# Nanobody substitutions against a UPF0033 domain-containing protein

Target, a UPF0033 domain-containing protein from Gammaproteobacteria: MECDIELDATGLLCPEPVMLLHEKMPDMESGAVLKVRATDPSTTRDIPQFCRFLGHTLLEQHEEDKAFIYFIQKA

Starting nanobody, numbered sequentially rather than by an antibody scheme: QVQLVESGGGVVQTGDSLMLSCTVSGHIDHDDADGWFRQTPRKQREFVAAIFVIGDLEIYGNSVKGRFTVSRDNAKNMVYLRMNSLKPEDTAVYFCAVESYTPHEEAGEHWVLYWGQGTQVTVSS

Computed backbone of the complex, before any changes:
């Protein structure tokens, strides 16, 4: 899946991946797609919840090479 | 049935503080997310603050970061928003929101975002 921006959250532990995501999203235009790469298993619950509560669309979530990958479309 | 009732709104002056309260009643589990949104007449509803149960994470909108604090009291089923250093730009209807899991829908499992009716905050210059 194509994306407009990438965010590397590998090596970060809860709550840092979500904090980094929250810092980045305001810089994005509505409809832009952010790819997030994370290694903390807690992100598998935290990132979908962030998206639901703030109204962003989680387009895709999968695992790749010991990492968790998320594609998020900004509302 | 989940019900949210906001209180604590009012008319204040620039620089004042207010504390908004949200009473959460009904059948709800607080292992989700709680938060606050606001709406002005010319804009869509704007995110203000949230507290996520897992990780005990508080997040804030850029325009309120450092001035507002979100918190919850699970024993009382209350969600709070402490607003300091208020500005005219903070004038809005403030809505409490709670995300919960509900089994009522035939479409299977889903998450529902519940909203209060809102409380008006007006900050005079």
């Amino acid at each position: 899946m194509e994306c407009d921006i990438e965010l590397d959250a590998t090596g970060l532990l809860c709550p840092e991946p979500v904090m980094l995501l929250h810092e980045k999203m305001p810089d994005m235009e509505s409809g832009a797609v952010l790819k997030v790469r994370a290694t903390d298993p807690s992100t598998t619950r935290d990132i979908p919840q962030f998206c639901r509560f703030l109204g962003h669309t989680l387009l895709e979530q999968h695992e790749e090479d010991k990492a968790f990958i998320y594609f998020i479309q900004k509302a | 049935q989940v019900q949210l009732v906001e209180s604590g709104g009012g008319v204040v002056q620039t620089g004042d503080s207010l504390m908004l309260s949200c009473t959460v009643s009904g059948h709800i589990d607080h292992d989700d997310a709680d938060g606050w949104f606001r709406q002005t007449p010319r804009k869509q509803r704007e995110f203000v603050a949230a507290i996520f149960v897992i990780g005990d994470l508080e997040i804030y909108g850029n325009s309120v970061k450092g001035r507002f604090t979100v918190s919850r009291d699970n024993a009382k089923n209350m969600v709070y928003l402490r607003m300091n250093s208020l500005k005219p730009e903070d004038t809005a209807v403030y809505f409490c929101a709670v995300e919960s899991y509900t089994p009522h829908e035939e479409a299977g499992e889903h998450w529902v975002l519940y909203w209060g009716q809102g409380t008006q905050v007006t900050v005079s210059s």

All structures and binding outcomes below are computed predictions, and none has been measured.

## p.Ile54Tyr/p.Gly55Tyr

This CDR2 pair is expected to help, and the mutant becomes the parent sequence. Binder Tyr54 lies against target Arg45, as the isoleucine did. Binder Gly55 only grazes target Cys14, whereas Tyr55 packs against Cys14, Pro15 and Asp46. Filling that space with a ring is the likelier source of the gain, though neither substitution is tested alone.

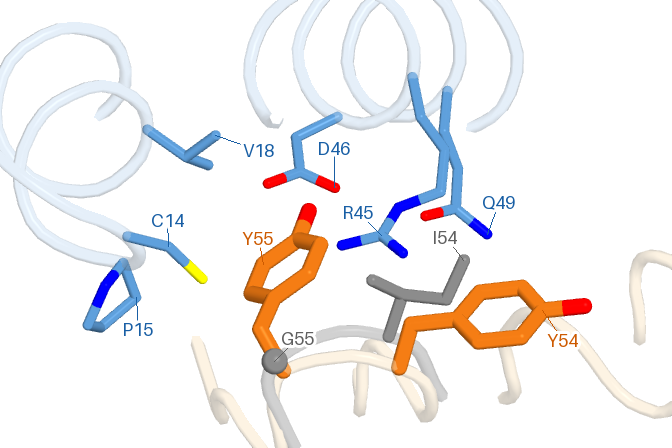
The p.Ile54Tyr/p.Gly55Tyr substitutions near target Cys14, Pro15, Arg45 and Asp46, with old side chains gray, new ones orange and target residues blue. These views use one predicted model apiece and draw its polar contacts as dashes; the text goes by what most predictions agree on, which may be fewer bonds.

## p.Ala97Phe/p.Glu99Val

Predicted affinity decreases sharply, and no reliable complex emerges. In the parent sequence, both CDR3 residues touch target Phe53, and Glu99 also forms a hydrogen bond with target Gln49 and a salt bridge with Arg52. Valine can make neither polar interaction, while phenylalanine may be too large for the space that Ala97 occupies.

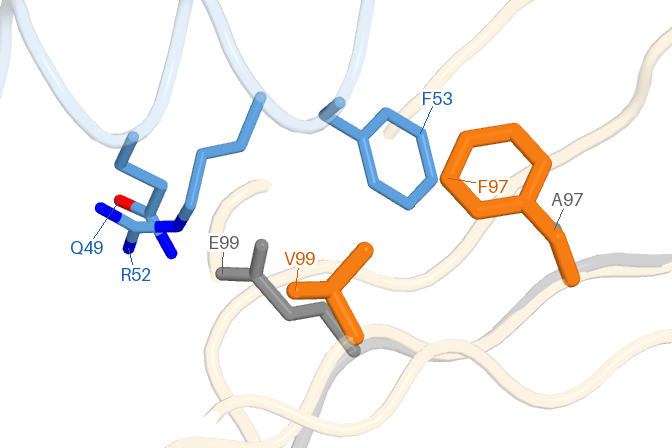
The p.Ala97Phe/p.Glu99Val substitutions overlaid on the parent pose, beside target Gln49, Arg52 and Phe53.

## p.Asp34Glu/p.Phe52Ile/p.Glu99Thr

These substitutions are expected to hurt badly, leaving the binding mode uncertain. Binder Phe52 in CDR2 normally rests against target Gln49, Phe50 and Phe53, a surface that isoleucine probably covers less well. Binder Asp34 in CDR1 only brushes target Phe53, and Thr99 cannot keep the salt bridge to target Arg52. Their separate effects are unresolved.

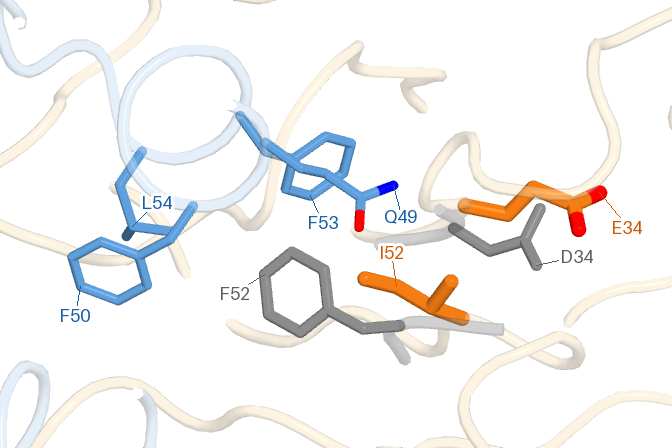
The p.Asp34Glu/p.Phe52Ile substitutions superposed on the parent pose, with target Gln49, Phe50, Phe53 and Leu54.

## p.Ala33Ser/p.Tyr54Arg

For this pair, predicted affinity decreases greatly. Binder Ser33 in CDR1 stays against target Phe53 and adds a hydrogen bond to Gln49, while binder Arg54 brings a positive charge close to target Arg45. Elsewhere, binder Phe47 loses target His22, and binder Leu57 loses target Pro15 and Val18. The new hydrogen bond apparently does not make up for the lost packing.

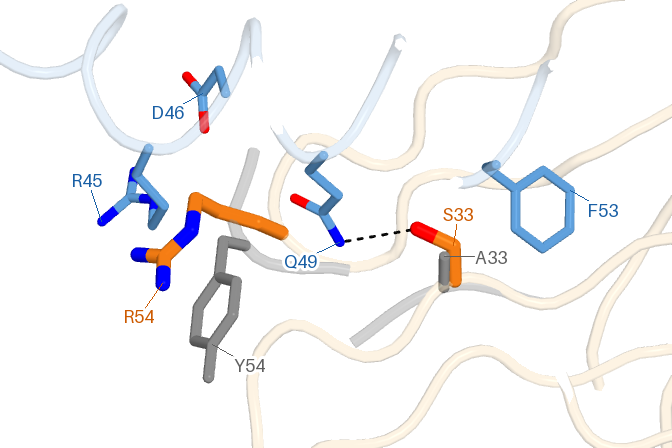
The p.Ala33Ser/p.Tyr54Arg substitutions with target Arg45, Asp46, Gln49 and Phe53.

## p.Glu99Ala/p.Trp111Asp

The mutant is expected to hurt binding severely and yields no dependable pose. Both CDR3 residues engage target Arg52 in the parent sequence, Glu99 through its charge and Trp111 through packing. Aspartate could in principle pair with arginine, but it offers none of the broad, flat surface of tryptophan.

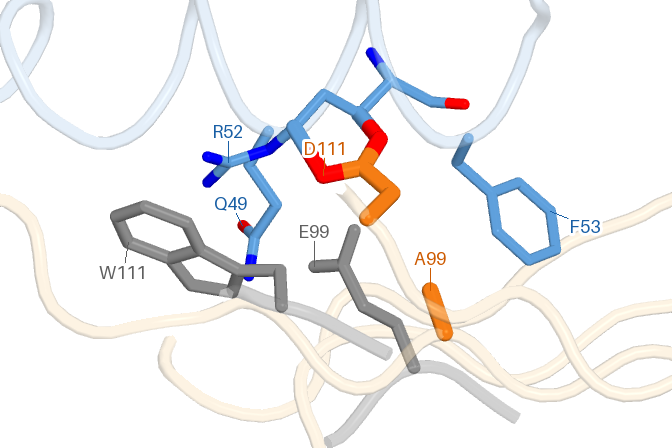
The p.Glu99Ala/p.Trp111Asp substitutions near target Gln49, Arg52 and Phe53.

## p.Ala33Ile/p.Tyr54Arg/p.Tyr101Leu

Predicted affinity increases, so this mutant replaces the parent sequence. Binder Ile33 packs against both target Gln49 and Phe53, where alanine reached only Phe53. Binder Asp31 gains a salt bridge to target Arg45 and takes over from binder Asp32 the backbone hydrogen bond to Gln49. Position 101 in CDR3 has no lasting target contact before or after.

Binder Arg54 again sits near the like-charged target Arg45, so it cannot by itself account for the loss seen alongside Ser33. The comparison suggests that nonpolar bulk suits position 33, although Leu101 may also contribute.

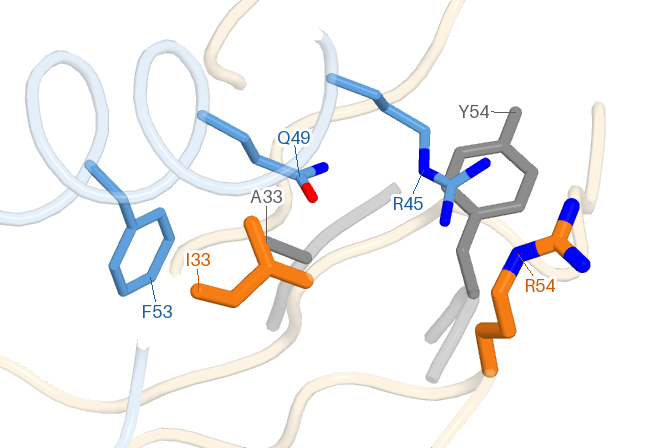
The p.Ala33Ile/p.Tyr54Arg substitutions beside target Arg45, Gln49 and Phe53.

## p.Glu58Pro/p.Glu99Ala/p.Thr102Glu

Predicted affinity is essentially unchanged, and the parent sequence stays. Binder Ala99 gives up the salt bridge to target Arg52 and touches Phe53 instead, while binder Trp111 spreads onto target Arg45, Pro48 and Gln49. Binder Phe47 and Ile59 lose target His22 and Phe50, respectively, and positions 58 and 102 remain outside the interface. The salt bridge thus looks dispensable, which points toward Trp111 as the costly loss in p.Glu99Ala/p.Trp111Asp.

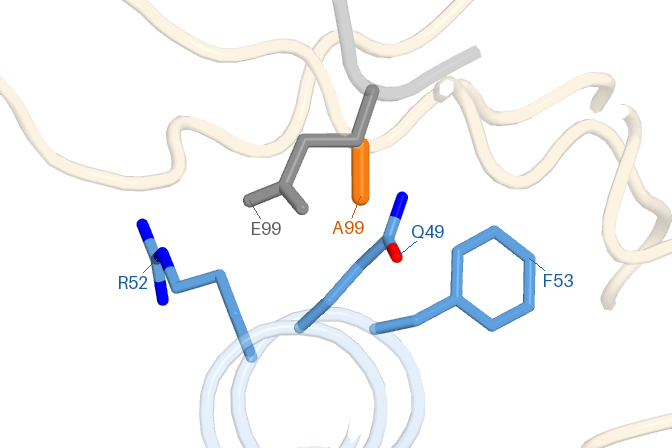
The p.Glu99Ala substitution with target Gln49, Arg52 and Phe53.

## p.Phe52Asp/p.Ala97Ile

Together these are expected to hurt substantially. Binder Phe52 now packs against target Val18 and Phe50, but Asp52 finds no steady partner, plausibly because a short, charged side chain suits that nonpolar patch poorly. Binder Ile97 has less contact with target Phe53 than alanine had. Binder Asp31 loses its bonds to the target, and new salt bridges from binder Asp32 to target Arg45 and binder Arg54 to target Asp46 do not compensate.

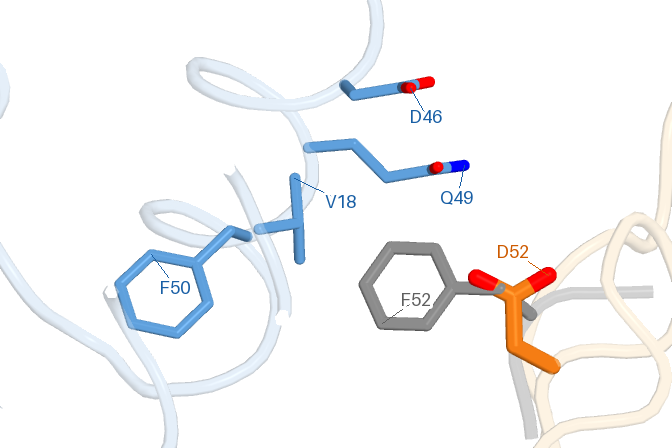
The p.Phe52Asp substitution near target Val18, Asp46, Gln49 and Phe50.

## p.Ile59Tyr/p.Leu113Met

With these substitutions, predicted affinity decreases. Binder Tyr59 in CDR2 keeps isoleucine's contacts with target His22 and Phe50 and also reaches Leu54, while Met113 in CDR3 meets target Phe53 as leucine did. However, binder Phe52 leaves target Phe50, and the salt bridge from binder Asp31 to target Arg45 disappears. The larger ring may shift its neighbors.

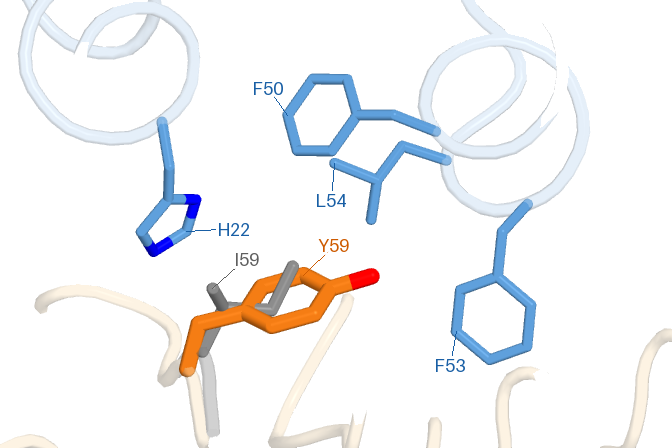
The p.Ile59Tyr substitution among target His22, Phe50, Phe53 and Leu54.

## p.Asp29Ser/p.Asp32Asn/p.Glu99Ala

This combination is expected to be about neutral and is not carried forward. In CDR1, position 29 stays clear of the target and position 32 still only skims target Gln49. Binder Ala99 trades target Arg52 for Phe53 and a backbone hydrogen bond to Gln49, and binder Trp111 again extends onto target Arg45 and Pro48. These gains may offset the lost salt bridges to target Arg45 and Arg52 and the reduced packing on Phe50.

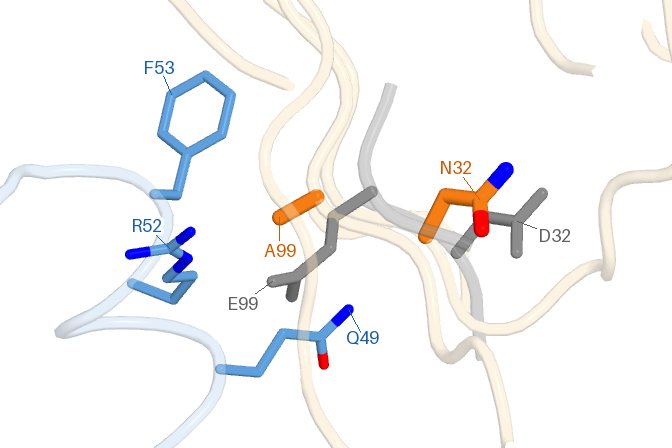
The p.Asp32Asn/p.Glu99Ala substitutions beside target Gln49, Arg52 and Phe53.

## p.Gly35Arg/p.Leu113Gly

Predicted affinity decreases steeply, with no trustworthy placement on the target. Binder Gly35 in CDR1 lies at the edge of target Phe53, and binder Leu113 packs against the same ring. Arginine probably crowds this spot with a long, charged side chain, while glycine removes a nonpolar support.

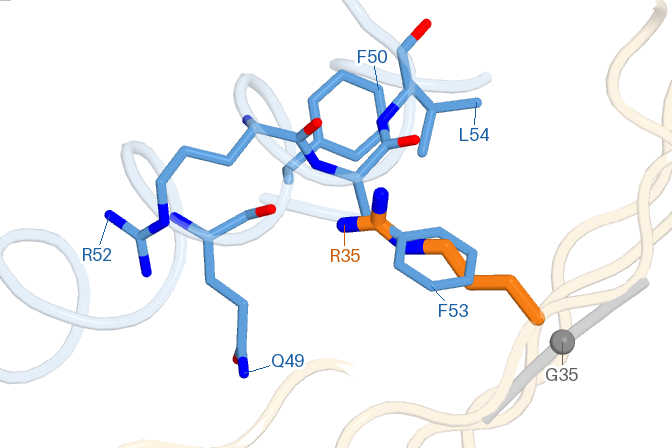
The p.Gly35Arg substitution laid over the parent pose, near target Gln49, Arg52, Phe53 and Leu54.

## p.Tyr55Asn/p.Ile59Arg/p.Val98Thr

The trio is expected to hurt heavily, and its pose is unresolved. In the parent sequence, binder Tyr55 covers target Cys14 and Pro15 and forms hydrogen bonds with Arg45 and Asp46. Asparagine probably lacks the reach to do both. Binder Arg59 would introduce a charge where isoleucine meets target His22 and Phe50, while Val98 in CDR3 has only marginal contact to lose.

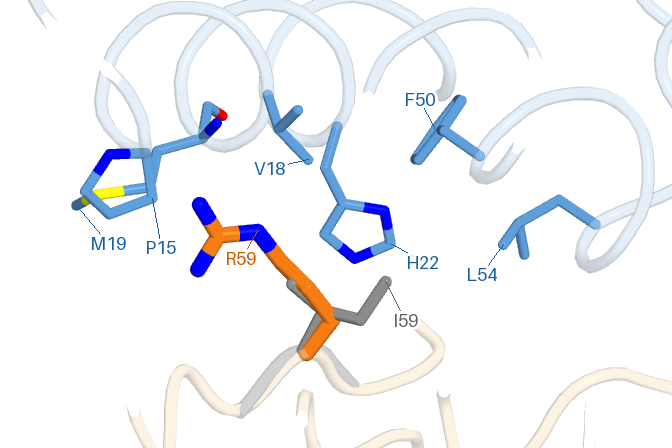
The p.Ile59Arg substitution overlaid on the parent pose, with target Met19, His22, Phe50 and Leu54.

## p.Asp31Asn/p.Leu113Arg

Here predicted affinity decreases. Binder Asn31 retains the backbone hydrogen bond to target Gln49 but, being neutral, loses the salt bridge to Arg45. Binder Arg113 still lies against target Phe53 and adds hydrogen bonds to the backbone of Arg52 and Phe53. Both substitutions make the binder more positive near target arginines, which may outweigh those new bonds.

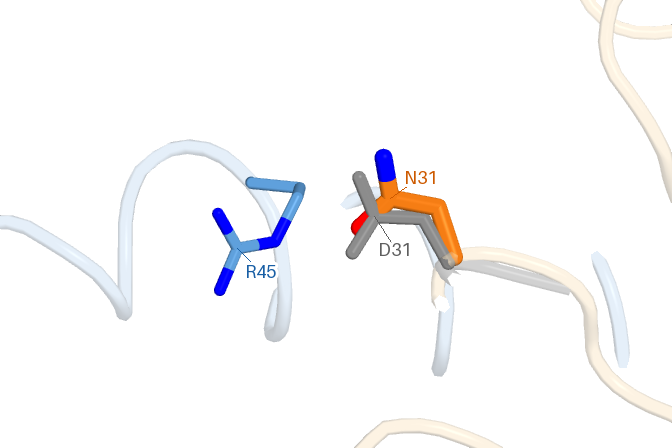
The p.Asp31Asn substitution next to target Arg45.

## p.Ile33Glu/p.Tyr55Phe/p.Leu113His

A large decrease in predicted affinity follows. Without the hydroxyl, binder Phe55 loses the hydrogen bonds to target Arg45 and Asp46, and it moves from Cys14 and Pro15 toward Val18. Binder Glu33 forms a hydrogen bond with target Gln49 but puts a charge beside Phe53, which binder His113 also touches. As with Ser33, a polar bond from position 33 accompanies a poorer result, though the lost hydroxyl could matter as much.

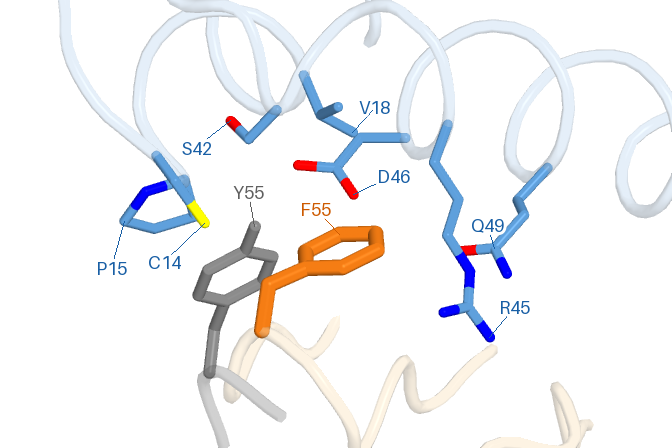
The p.Tyr55Phe substitution near target Cys14, Pro15, Val18, Arg45 and Asp46.

## p.Leu57Met/p.Ala97Met/p.Val98Phe

This set is expected to hurt. Binder Met57 in CDR2 adds target Val18 to leucine's contacts with Pro15 and Met19. Binder Met97 still packs against target Phe53, and Phe98 remains peripheral. Binder Asp31, however, loses its bonds to target Arg45 and Gln49. The local contacts do not explain that loss, although extra CDR3 bulk might displace CDR1.

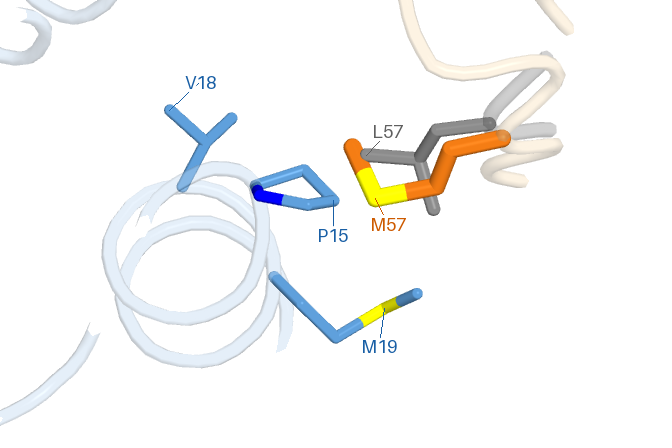
The p.Leu57Met substitution with target Pro15, Val18 and Met19.

## p.Gly35Ile/p.Ala97Trp/p.Trp111Phe

Predicted affinity decreases drastically, and no convincing complex is found. Binder Gly35 and Ala97 both border target Phe53, so enlarging them together may leave that ring no room. Binder Phe111 also offers target Arg52 a smaller face than tryptophan does.

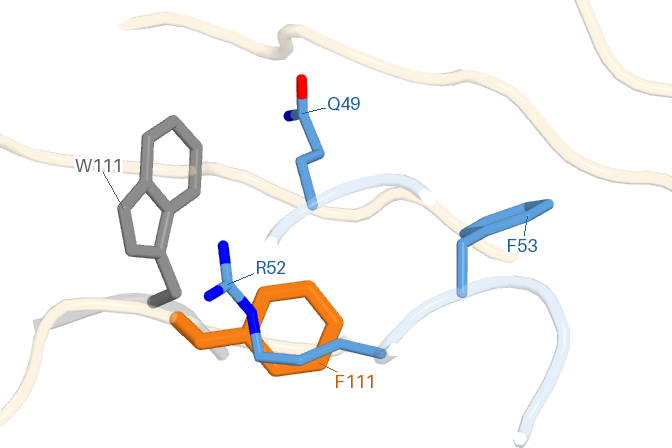
The p.Trp111Phe substitution superposed on the parent pose, beside target Gln49, Arg52 and Phe53.

## p.Glu99Thr/p.Thr102Glu

These CDR3 substitutions are expected to help, and both enter the parent sequence. Binder Thr99 exchanges the salt bridge to target Arg52 for a hydrogen bond to Gln49 and packing against Gln49 and Phe53. Binder Trp111 gains target Arg45 and Pro48, although binder Phe52 and Ile59 lose target Phe50.

Binder Glu102 makes no steady contact and also appeared in a neutral mutant, so threonine, with its hydroxyl and methyl groups, is the likelier contributor. Its earlier poor showing probably reflects the accompanying substitutions or the different parent sequence.

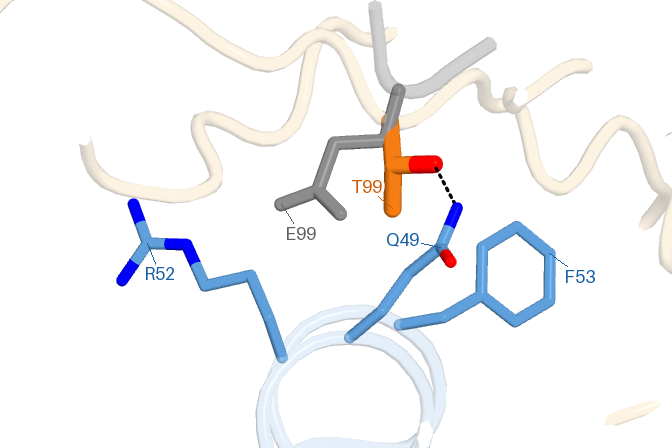
The p.Glu99Thr substitution beside target Gln49, Arg52 and Phe53.

## p.Ile33Phe/p.Ile59Ser

The pair is expected to hurt markedly and gives no reliable pose, so the parent sequence stands. Phenylalanine may overfill the space where binder Ile33 meets target Gln49 and Phe53. Serine removes most of the side chain with which binder Ile59 contacts target His22.

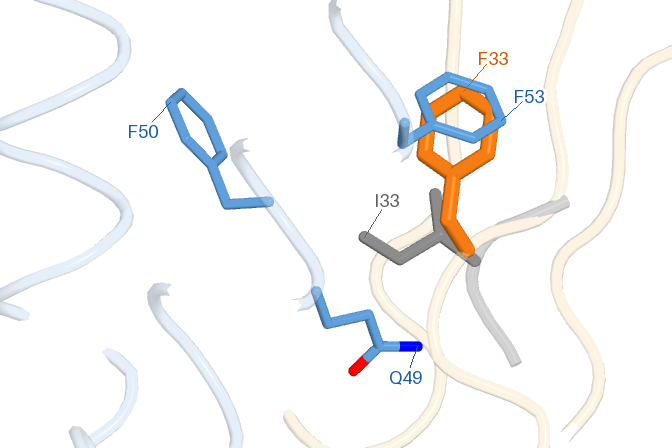
The p.Ile33Phe substitution laid over the parent pose, with target Gln49, Phe50 and Phe53.

## Final design and target preferences

The best design carries p.Ala33Ile/p.Ile54Arg/p.Gly55Tyr/p.Glu99Thr/p.Tyr101Leu/p.Thr102Glu. Its interface is modelled with confidence, and its predicted affinity is far above that of the starting nanobody.

Final sequence: QVQLVESGGGVVQTGDSLMLSCTVSGHIDHDDIDGWFRQTPRKQREFVAAIFVRYDLEIYGNSVKGRFTVSRDNAKNMVYLRMNSLKPEDTAVYFCAVTSLEPHEEAGEHWVLYWGQGTQVTVSS

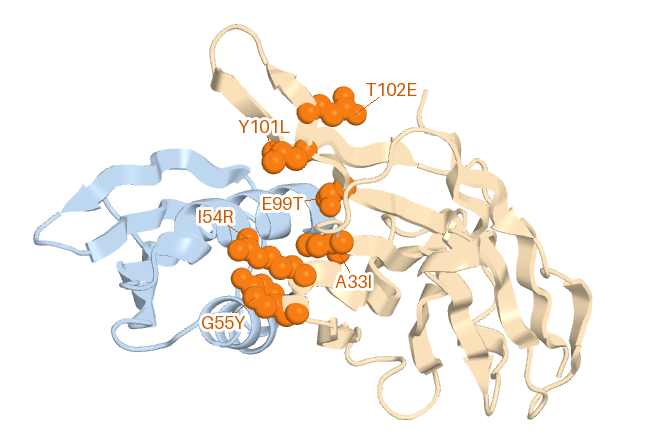
The whole final complex, with the target pale blue, the binder pale orange and side chains that differ from the start as orange spheres.

The predictions favor a close, largely nonpolar fit around target Phe53, provided by binder Ile33, Phe37, Phe47, Ala50, Ala97 and Leu113. Small, uncharged Thr99 joins this group and bonds to target Gln49.

Aromatic side chains are favored at binder position 52, against target Val18, Asp46 and Gln49, and at 111, where tryptophan spans target Arg45, Pro48, Gln49 and Arg52. At 55, tyrosine supplies a ring for target Cys14 and Pro15 and a hydroxyl for Asp46. Binder Leu57 covers target Pro15 and Met19, while Ile59 and the Tyr60 backbone meet His22. An acidic residue at binder position 31 suits target Arg45, whereas a salt bridge to Arg52 appears optional.

Because every mutant combines substitutions, the cautions are inferences. The predictions disfavor enlarging binder Gly35 or Ala97, putting polar or very bulky residues at 33, and replacing Phe52, Tyr55, Ile59, Trp111 or Leu113. New hydrogen bonds and salt bridges are not expected to help when they cost the packing around them.